The binder covers a largely acidic surface of a DUF7716 domain-containing protein from Bacillota, where aspartates lie among tyrosines and a tryptophan across strands, helices and loops. It is a minibinder of 87 residues that faces this target mainly with three strands. Every structure and outcome here is computed, and none comes from measurement.

Target sequence: MEKLMVLRDILNNIEQFEWSDDLFLPEDETWSLDTKGAVLPDDIDDMENDSDEIPKFAKEHNLKYVLGIDSVRGIISNISDQKASCTDNDLFEAFLYYYDNDAFLVIE

Starting binder sequence: GPKREYLRYKFKDKDGNLIKLEFSFLKDGELVRIKVLIYKKGSPEPPPTVIFPNGKELLEELEEYLPKKMVDLLKNKTDKEIKEAKR

Here is the predicted structure of the unmutated complex.
């Protein structure tokens, strides 16, 4: 079921989503842990029109594609391997770093 | 907000695997990354993420699966890089 979710909850519960799902966040704002976004299934029919068209739900809520859930899982796994007790901010910082750099954040 | 523009393309190969391509562009149209994810049919394991900084070698392997305008976009970027290197 398509619904808006708080980014904090998405990051802390990443394993509840399918590997093929995609993360969408608002296009015209600075993101935070309290930002509401969506995790949407990979619907190839929505992408068949030879365009970078995004799912209707994302359009209706002014959301932009950010990363695939497989990537977000990798980000969380990577930072958790570096720091034994990651806070919400640790997860968010690692997420933003990867989004901006296509590289994992390295602590220390 | 987001600093990059993305173009995504998804297709199934002849063996039924789901292939996701993600092209990242700067606002001036410069292609800076190609991200490839391969979801193997029937596999429960997550796919590895493969990142290509330019796409030359990727084009030779994936051209038959890509829309023509996407192939043209990748070839145009490669030609620009070659010209700048020969300067």
């Amino acid at each position: 079921m398509e619904k808006l979710m708080v980014l904090r909850d998405i990051l802390n519960n990443i394993e509840q989503f399918e590997w093929s799902d995609d993360l969408f966040l608002p296009e015209d704002e600075t993101w935070s842990l309290d930002t509401k976004g969506a995790v949407l299934p990979d619907d190839i029919d929505d992408m068949e029109n030879d365009s970078d068209e995004i799912p209707k739900f994302a359009k209706e809520h002014n959301l932009k594609y950010v990363l695939g859930i497989d990537s977000v899982r990798g980000i969380i796994s990577n930072i958790s391997d570096q720091k034994a007790s990651c806070t919400d901010n640790d997860l968010f910082e690692a997420f933003l770093y990867y989004y901006d750099n296509d590289a994992f954040l390295v602590i220390e | 907000g987001p600093k990059r523009e993305y173009l995504r393309y998804k297709f199934k190969d002849k063996d039924g695997n789901l292939i996701k391509l993600e092209f990242s562009f700067l606002k001036d149209g410069e292609l800076v990354r190609i991200k490839v994810l391969i979801y193997k049919k029937g596999s429960p394991e997550p796919p590895p993420t493969v990142i290509f900084p330019n796409g030359k070698e990727l084009l030779e392997e994936l051209e038959e699966y890509l829309p023509k305008k996407m192939v043209d976009l990748l070839k145009n970027k490669t030609d620009k890089e070659i010209k700048e290197a020969k300067r």

Each candidate makes replacements in the baseline, the best binder so far, and is compared with it.

Problem: How does the starting binder respond to K20→L in strand 2, together with P67→N in a loop?

Solution: The candidate scores below the baseline and is set aside. Binder K20 forms salt bridges with target D22 and D42 and a hydrogen bond to the backbone of target S20. Leucine can do neither, which may explain the drop, but the new complex cannot be modelled reliably and P67→N may contribute.

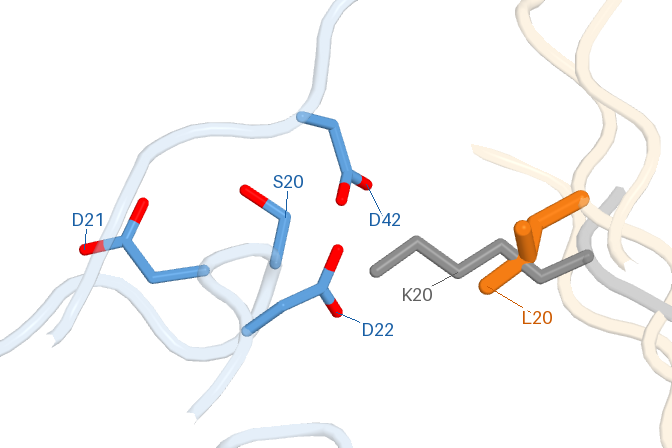
K20→L near target S20, D22 and D42, with the old side chain gray, the new one orange and target residues blue. Only one of the repeated predictions is pictured each time, with dashes for its possible hydrogen bonds; the text follows the consensus of the predictions, so the two can differ.

Problem: What follows from G1→M at the binder's N terminus and E22→W in strand 2?

Solution: The pair is predicted to diminish binding. Binder G1 has no lasting contact, whereas E22 lies against target Y65 and hydrogen-bonds to it. That makes the tryptophan the likelier cause, though there is no dependable structure to confirm it.

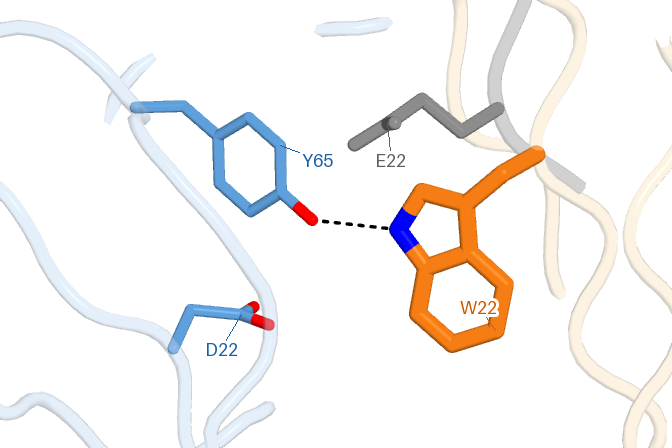
E22→W beside target D22 and Y65.

Problem: How do L18→I and S24→E, both in strand 2, fare?

Solution: This candidate is predicted to bind more weakly, and its placement is uncertain. In the baseline, binder L18 rests on target I44 and binder S24 grazes target D102. Isoleucine branches closer to the backbone and may fit less well, while glutamate could repel D102. The two effects cannot be separated.

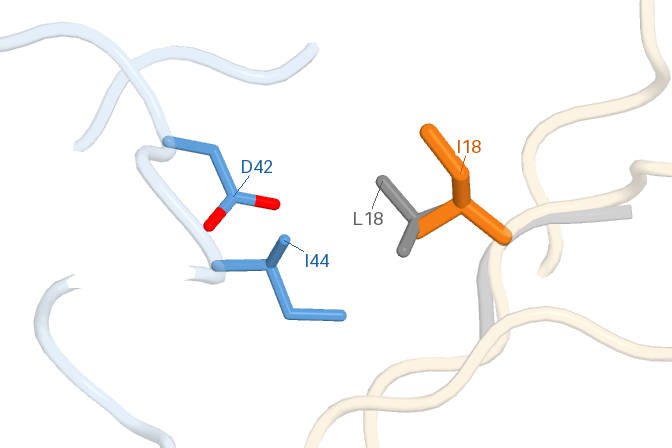
L18→I, overlaid on the earlier pose, with target D42 and I44.

Problem: What does R4→Y do in strand 1?

Solution: It scores about level with the baseline, which stays. Binder R4 has a salt bridge to target D102 and hydrogen bonds to target K64 and D100, while tyrosine simply leans on D102. Elsewhere binder E22 loses target Y65, but binder R8 reaches target D52 and binder P2 reaches target D100, so gains may offset losses.

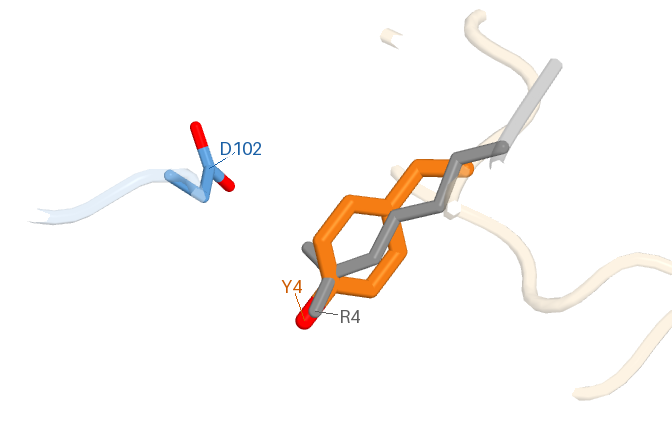
R4→Y near target D102, with the old binder overlaid on the new pose.

Problem: What happens with E22→W alone?

Solution: Predicted binding weakens, so this replacement is unfavorable even without G1→M. No clear binding arrangement emerges. The large indole ring probably fits poorly where the binder's glutamate hydrogen-bonds to target Y65.

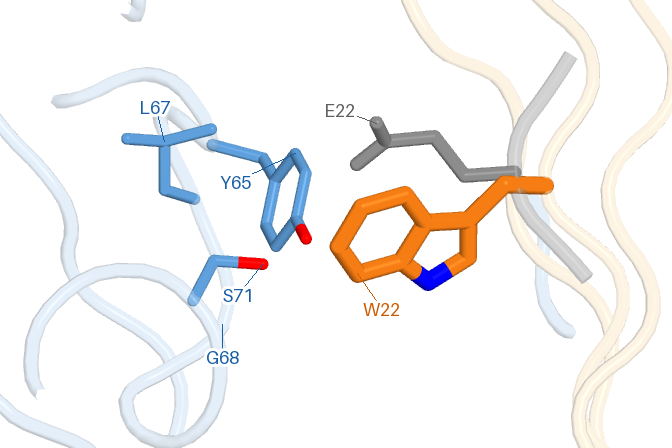
E22→W among target Y65, L67, G68 and S71.

Problem: Where does Y6→Q, in strand 1, leave the design?

Solution: Predicted binding is essentially unchanged, and the replacement is not kept. Binder Y6 sits against target Y65 and Y99, whereas glutamine only brushes target D102. In this setting, the ring's packing seems dispensable.

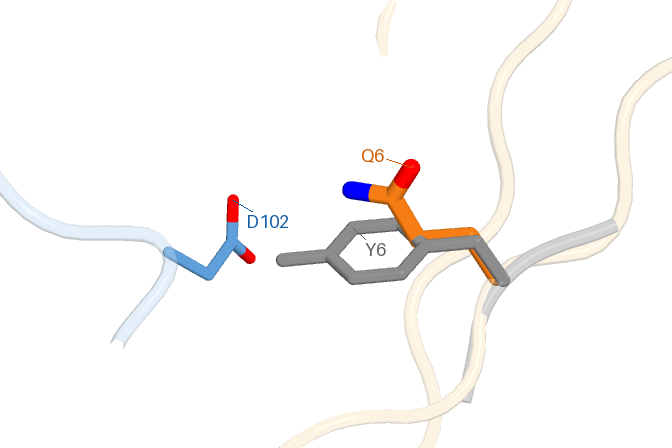
Y6→Q near target D102, with the old binder overlaid on the new pose.

Problem: What comes of combining Y6→M in strand 1 with Y39→F in strand 3?

Solution: The candidate scores above the baseline, and both replacements are carried forward. Binder F39 still lies against target W19 and S20, and trades the tyrosine's hydrogen bond to target D70 for packing. Binder M6 keeps only a faint touch on target Y65. Backbone hydrogen bonds appear from binder K3 to target D100 and from binder P44 to target W19, while binder E22 loses its hold on target Y65. The hydroxyl at position 39 looks unnecessary, but neither replacement can be credited alone.

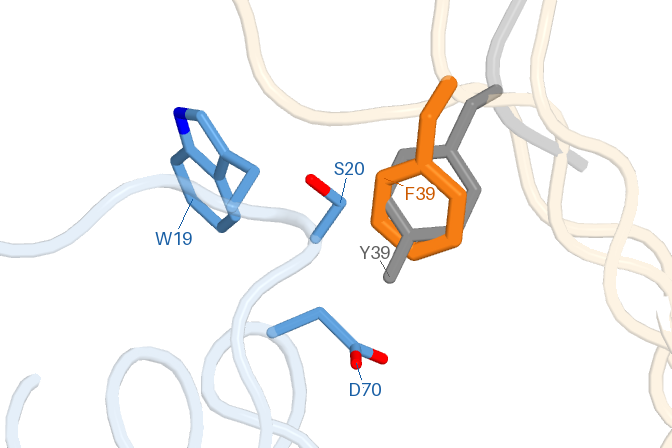
Y39→F with target W19, S20 and D70.

Problem: How does this baseline take F39→K along with the loop replacement P47→V?

Solution: The result scores far below it, with no trustworthy model of the complex. Binder F39 and P47 both press against target W19, so two rings leave the same tryptophan at once. A flexible, charged lysine and a small valine plausibly cover it poorly.

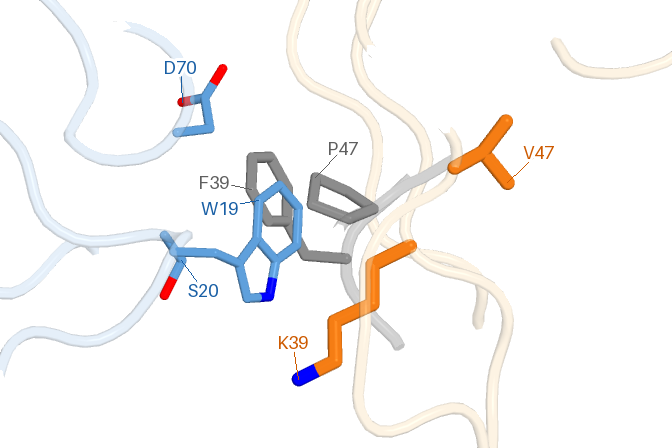
F39→K and P47→V with target W19, S20 and D70.

Problem: How does a candidate with L7→T in strand 1 compare?

Solution: It scores much like the baseline, so leucine stays. Neither side chain keeps up a contact with the target. Neighbors along a strand point in opposite directions, and since binder positions 6 and 8 face the target, position 7 probably points away.

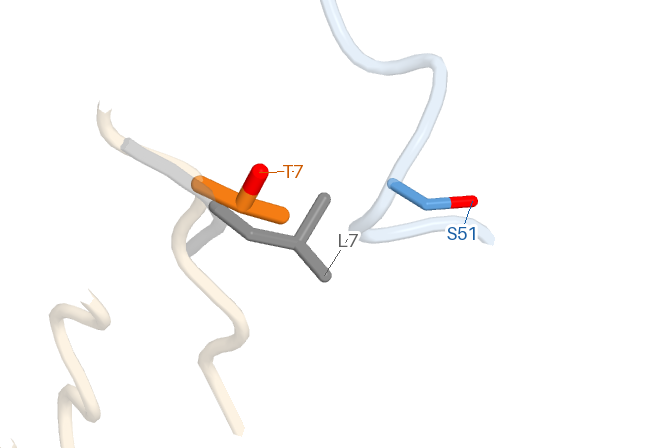
L7→T with target S51.

Problem: What is the effect of R33→E and F39→I, both in strand 3?

Solution: They are predicted to diminish binding greatly, and the binder's position is left unresolved. Binder R33 forms a salt bridge with target D102, which glutamate would be expected to repel. Isoleucine remains hydrophobic but offers target W19 no flat ring. Either change, or both, could be responsible.

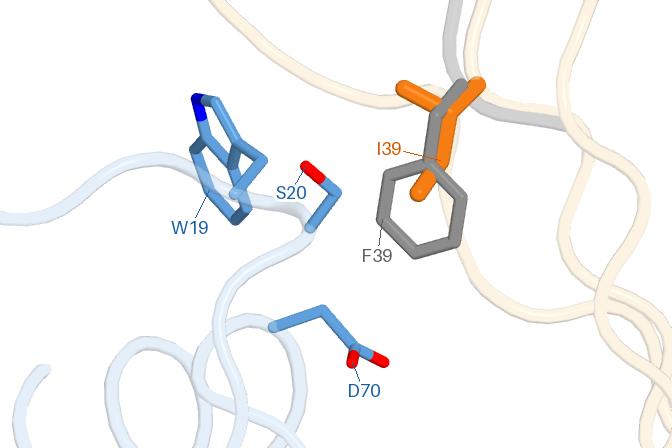
F39→I, overlaid on the earlier pose, with target W19, S20 and D70.

Problem: What results from M6→F in strand 1 with L37→Y in strand 3?

Solution: This binder is predicted to bind more weakly than the baseline. Its F6 settles against target Y65 and Y99, and its Y37 rests on target D70 as the leucine does. However, the binder shifts: its P2 leaves target Y99, and its K3 loses hydrogen bonds to target D100 and N101. Making room for one or both rings may cost more than the new packing returns.

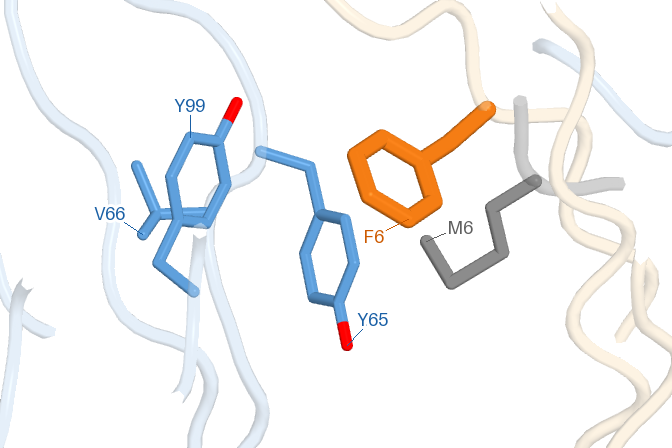
M6→F with target Y65, V66 and Y99, the old binder overlaid on the new pose.

Problem: What if M6→F is paired with R4→K, also in strand 1?

Solution: The combination scores below the baseline. Binder K4 preserves the arginine's packing and salt bridge with target D102, but F6 finds no stable partner here. Although binder E22 regains its hydrogen bond to target Y65, binder K3 again loses those to target D100 and N101. Both candidates with F6 share this loss, which casts suspicion on the phenylalanine without isolating it.

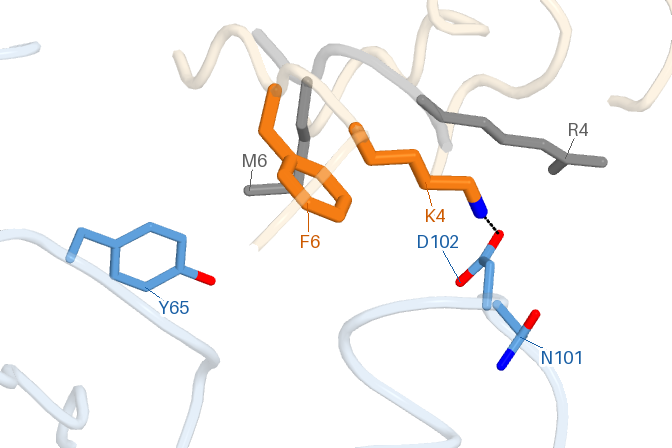
R4→K and M6→F with target Y65, N101 and D102.

Problem: What does K86→L, in helix 3 near the binder's C terminus, do?

Solution: It is predicted to boost binding greatly, and this candidate becomes the baseline. Binder K86 has no persistent contact, and leucine only skims target D52. Elsewhere, binder R8 gains a salt bridge to target D52 and a hydrogen bond to target Y65, and the backbone of binder E45 hydrogen-bonds to target W19. The leucine's own contact does not explain so large a change, so it may act indirectly, through how the binder folds or sits.

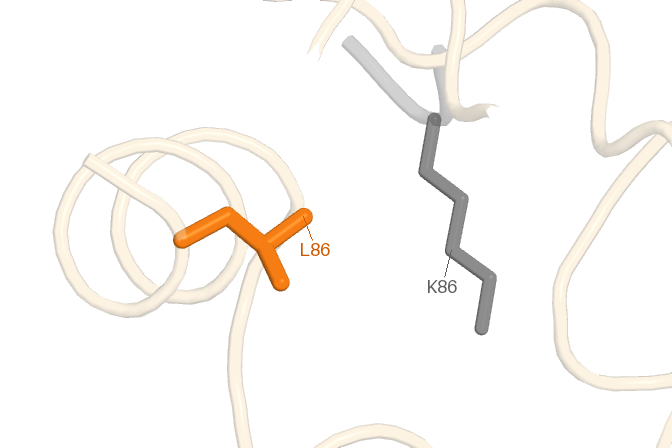
K86→L, with the old binder overlaid on the new pose and no target residue near enough to draw.

Problem: How does the new baseline respond to K20→R in strand 2?

Solution: Predicted binding holds about steady, and lysine is retained. Arginine keeps the salt bridges to target D22 and D42 and the hydrogen bond to the backbone of target S20. It adds a salt bridge to target D70, while binder R8 loses its own to target D52. Either positive side chain appears to suit this acidic patch.

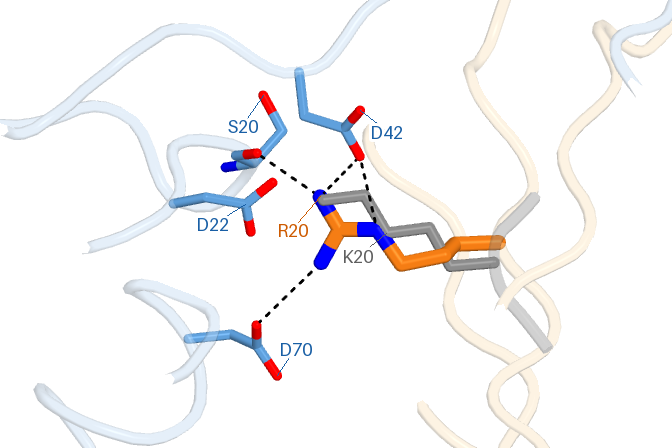
K20→R with target S20, D22, D42 and D70.

Problem: What follows from M6→Y in strand 1?

Solution: The candidate is predicted to bind more tightly and takes over as the baseline. Binder M6 only grazes target D102. Tyrosine, the starting residue here, nestles among target Y65, L67, Y99 and D102 and hydrogen-bonds to the backbones of target Y98 and Y99. The binder moves, gaining hydrogen bonds from its R8 to the backbone of target E53 and from its Y9 to target D50. In exchange, R8 gives up its bonds to target D52 and Y65, and binder K3 its backbone bond to target D100. The hydroxyl, which phenylalanine lacks, may anchor the ring. Since glutamine does about as well as tyrosine in the starting binder, the advantage probably depends on the surrounding sequence and pose.

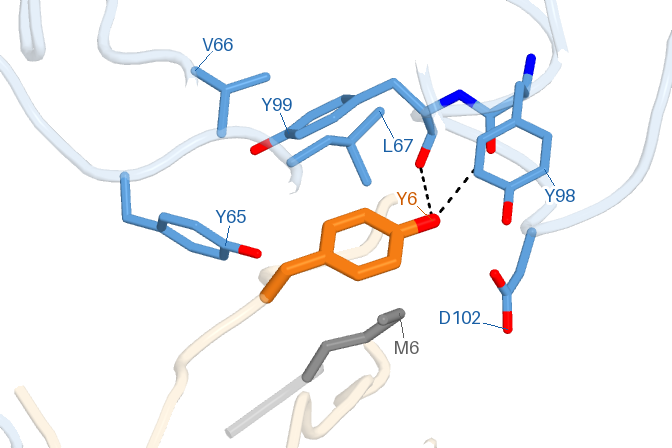
M6→Y among target Y65, L67, Y98, Y99 and D102.

Problem: Where do G42→D in a loop and D72→E in helix 2 leave the binder?

Solution: It scores on a par with the baseline, and neither replacement is adopted. Neither position holds on to the target before or after. Some contacts rearrange, with binder K20 gaining a salt bridge to target D70 and binder K10 losing one to target D42, but these seem to cancel.

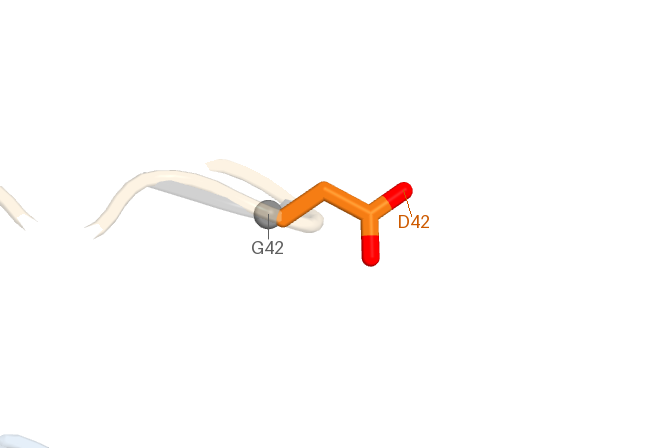
G42→D, with no target residue near enough to draw.

The best design overall is the candidate made by M6→Y. It differs from the starting binder only by Y39→F and K86→L, scores far above it, and has a confidently predicted interface.

Final binder sequence: GPKREYLRYKFKDKDGNLIKLEFSFLKDGELVRIKVLIFKKGSPEPPPTVIFPNGKELLEELEEYLPKKMVDLLKNKTDKEIKEALR

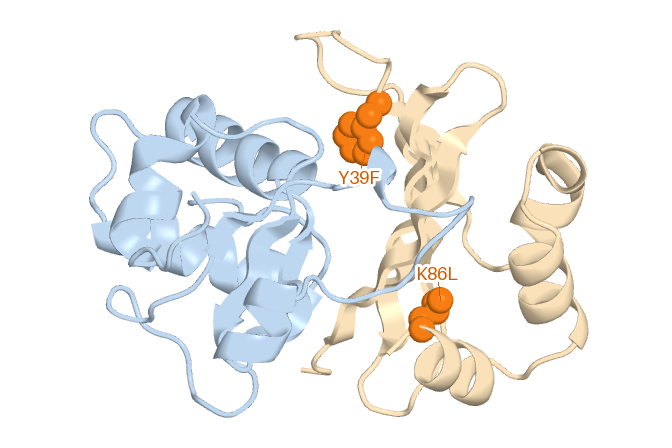
The whole final complex, with the target pale blue, the binder pale orange and the side chains that differ from the start as orange spheres.

Against this target, the predictions favor positive side chains facing the aspartates. Binder R8, K10 and K20 gather at target D22, K10 also reaches target D42, and binder K12, R33 and K35 pair with target D45, D102 and D70, respectively. Position 20 accepts lysine or arginine. The backbone of strand 1 also hydrogen-bonds to the target loop at N49 and S51.

The predictions also favor rings against the target's aromatic residues: phenylalanine at binder position 39, alongside prolines 46 and 47, on target W19, and, in the final setting, tyrosine at position 6 against target Y65 and Y99. They support keeping binder E22 at target Y65 and binder L18 on target I44, and prefer leucine to lysine at position 86 despite its slight contact.

The clearest replacement to avoid is tryptophan at binder position 22. Removing the charge at 20, reversing it at 33, losing the ring at 39 and placing phenylalanine at 6 also accompany weaker predicted binding, though each is seen only together with a second replacement.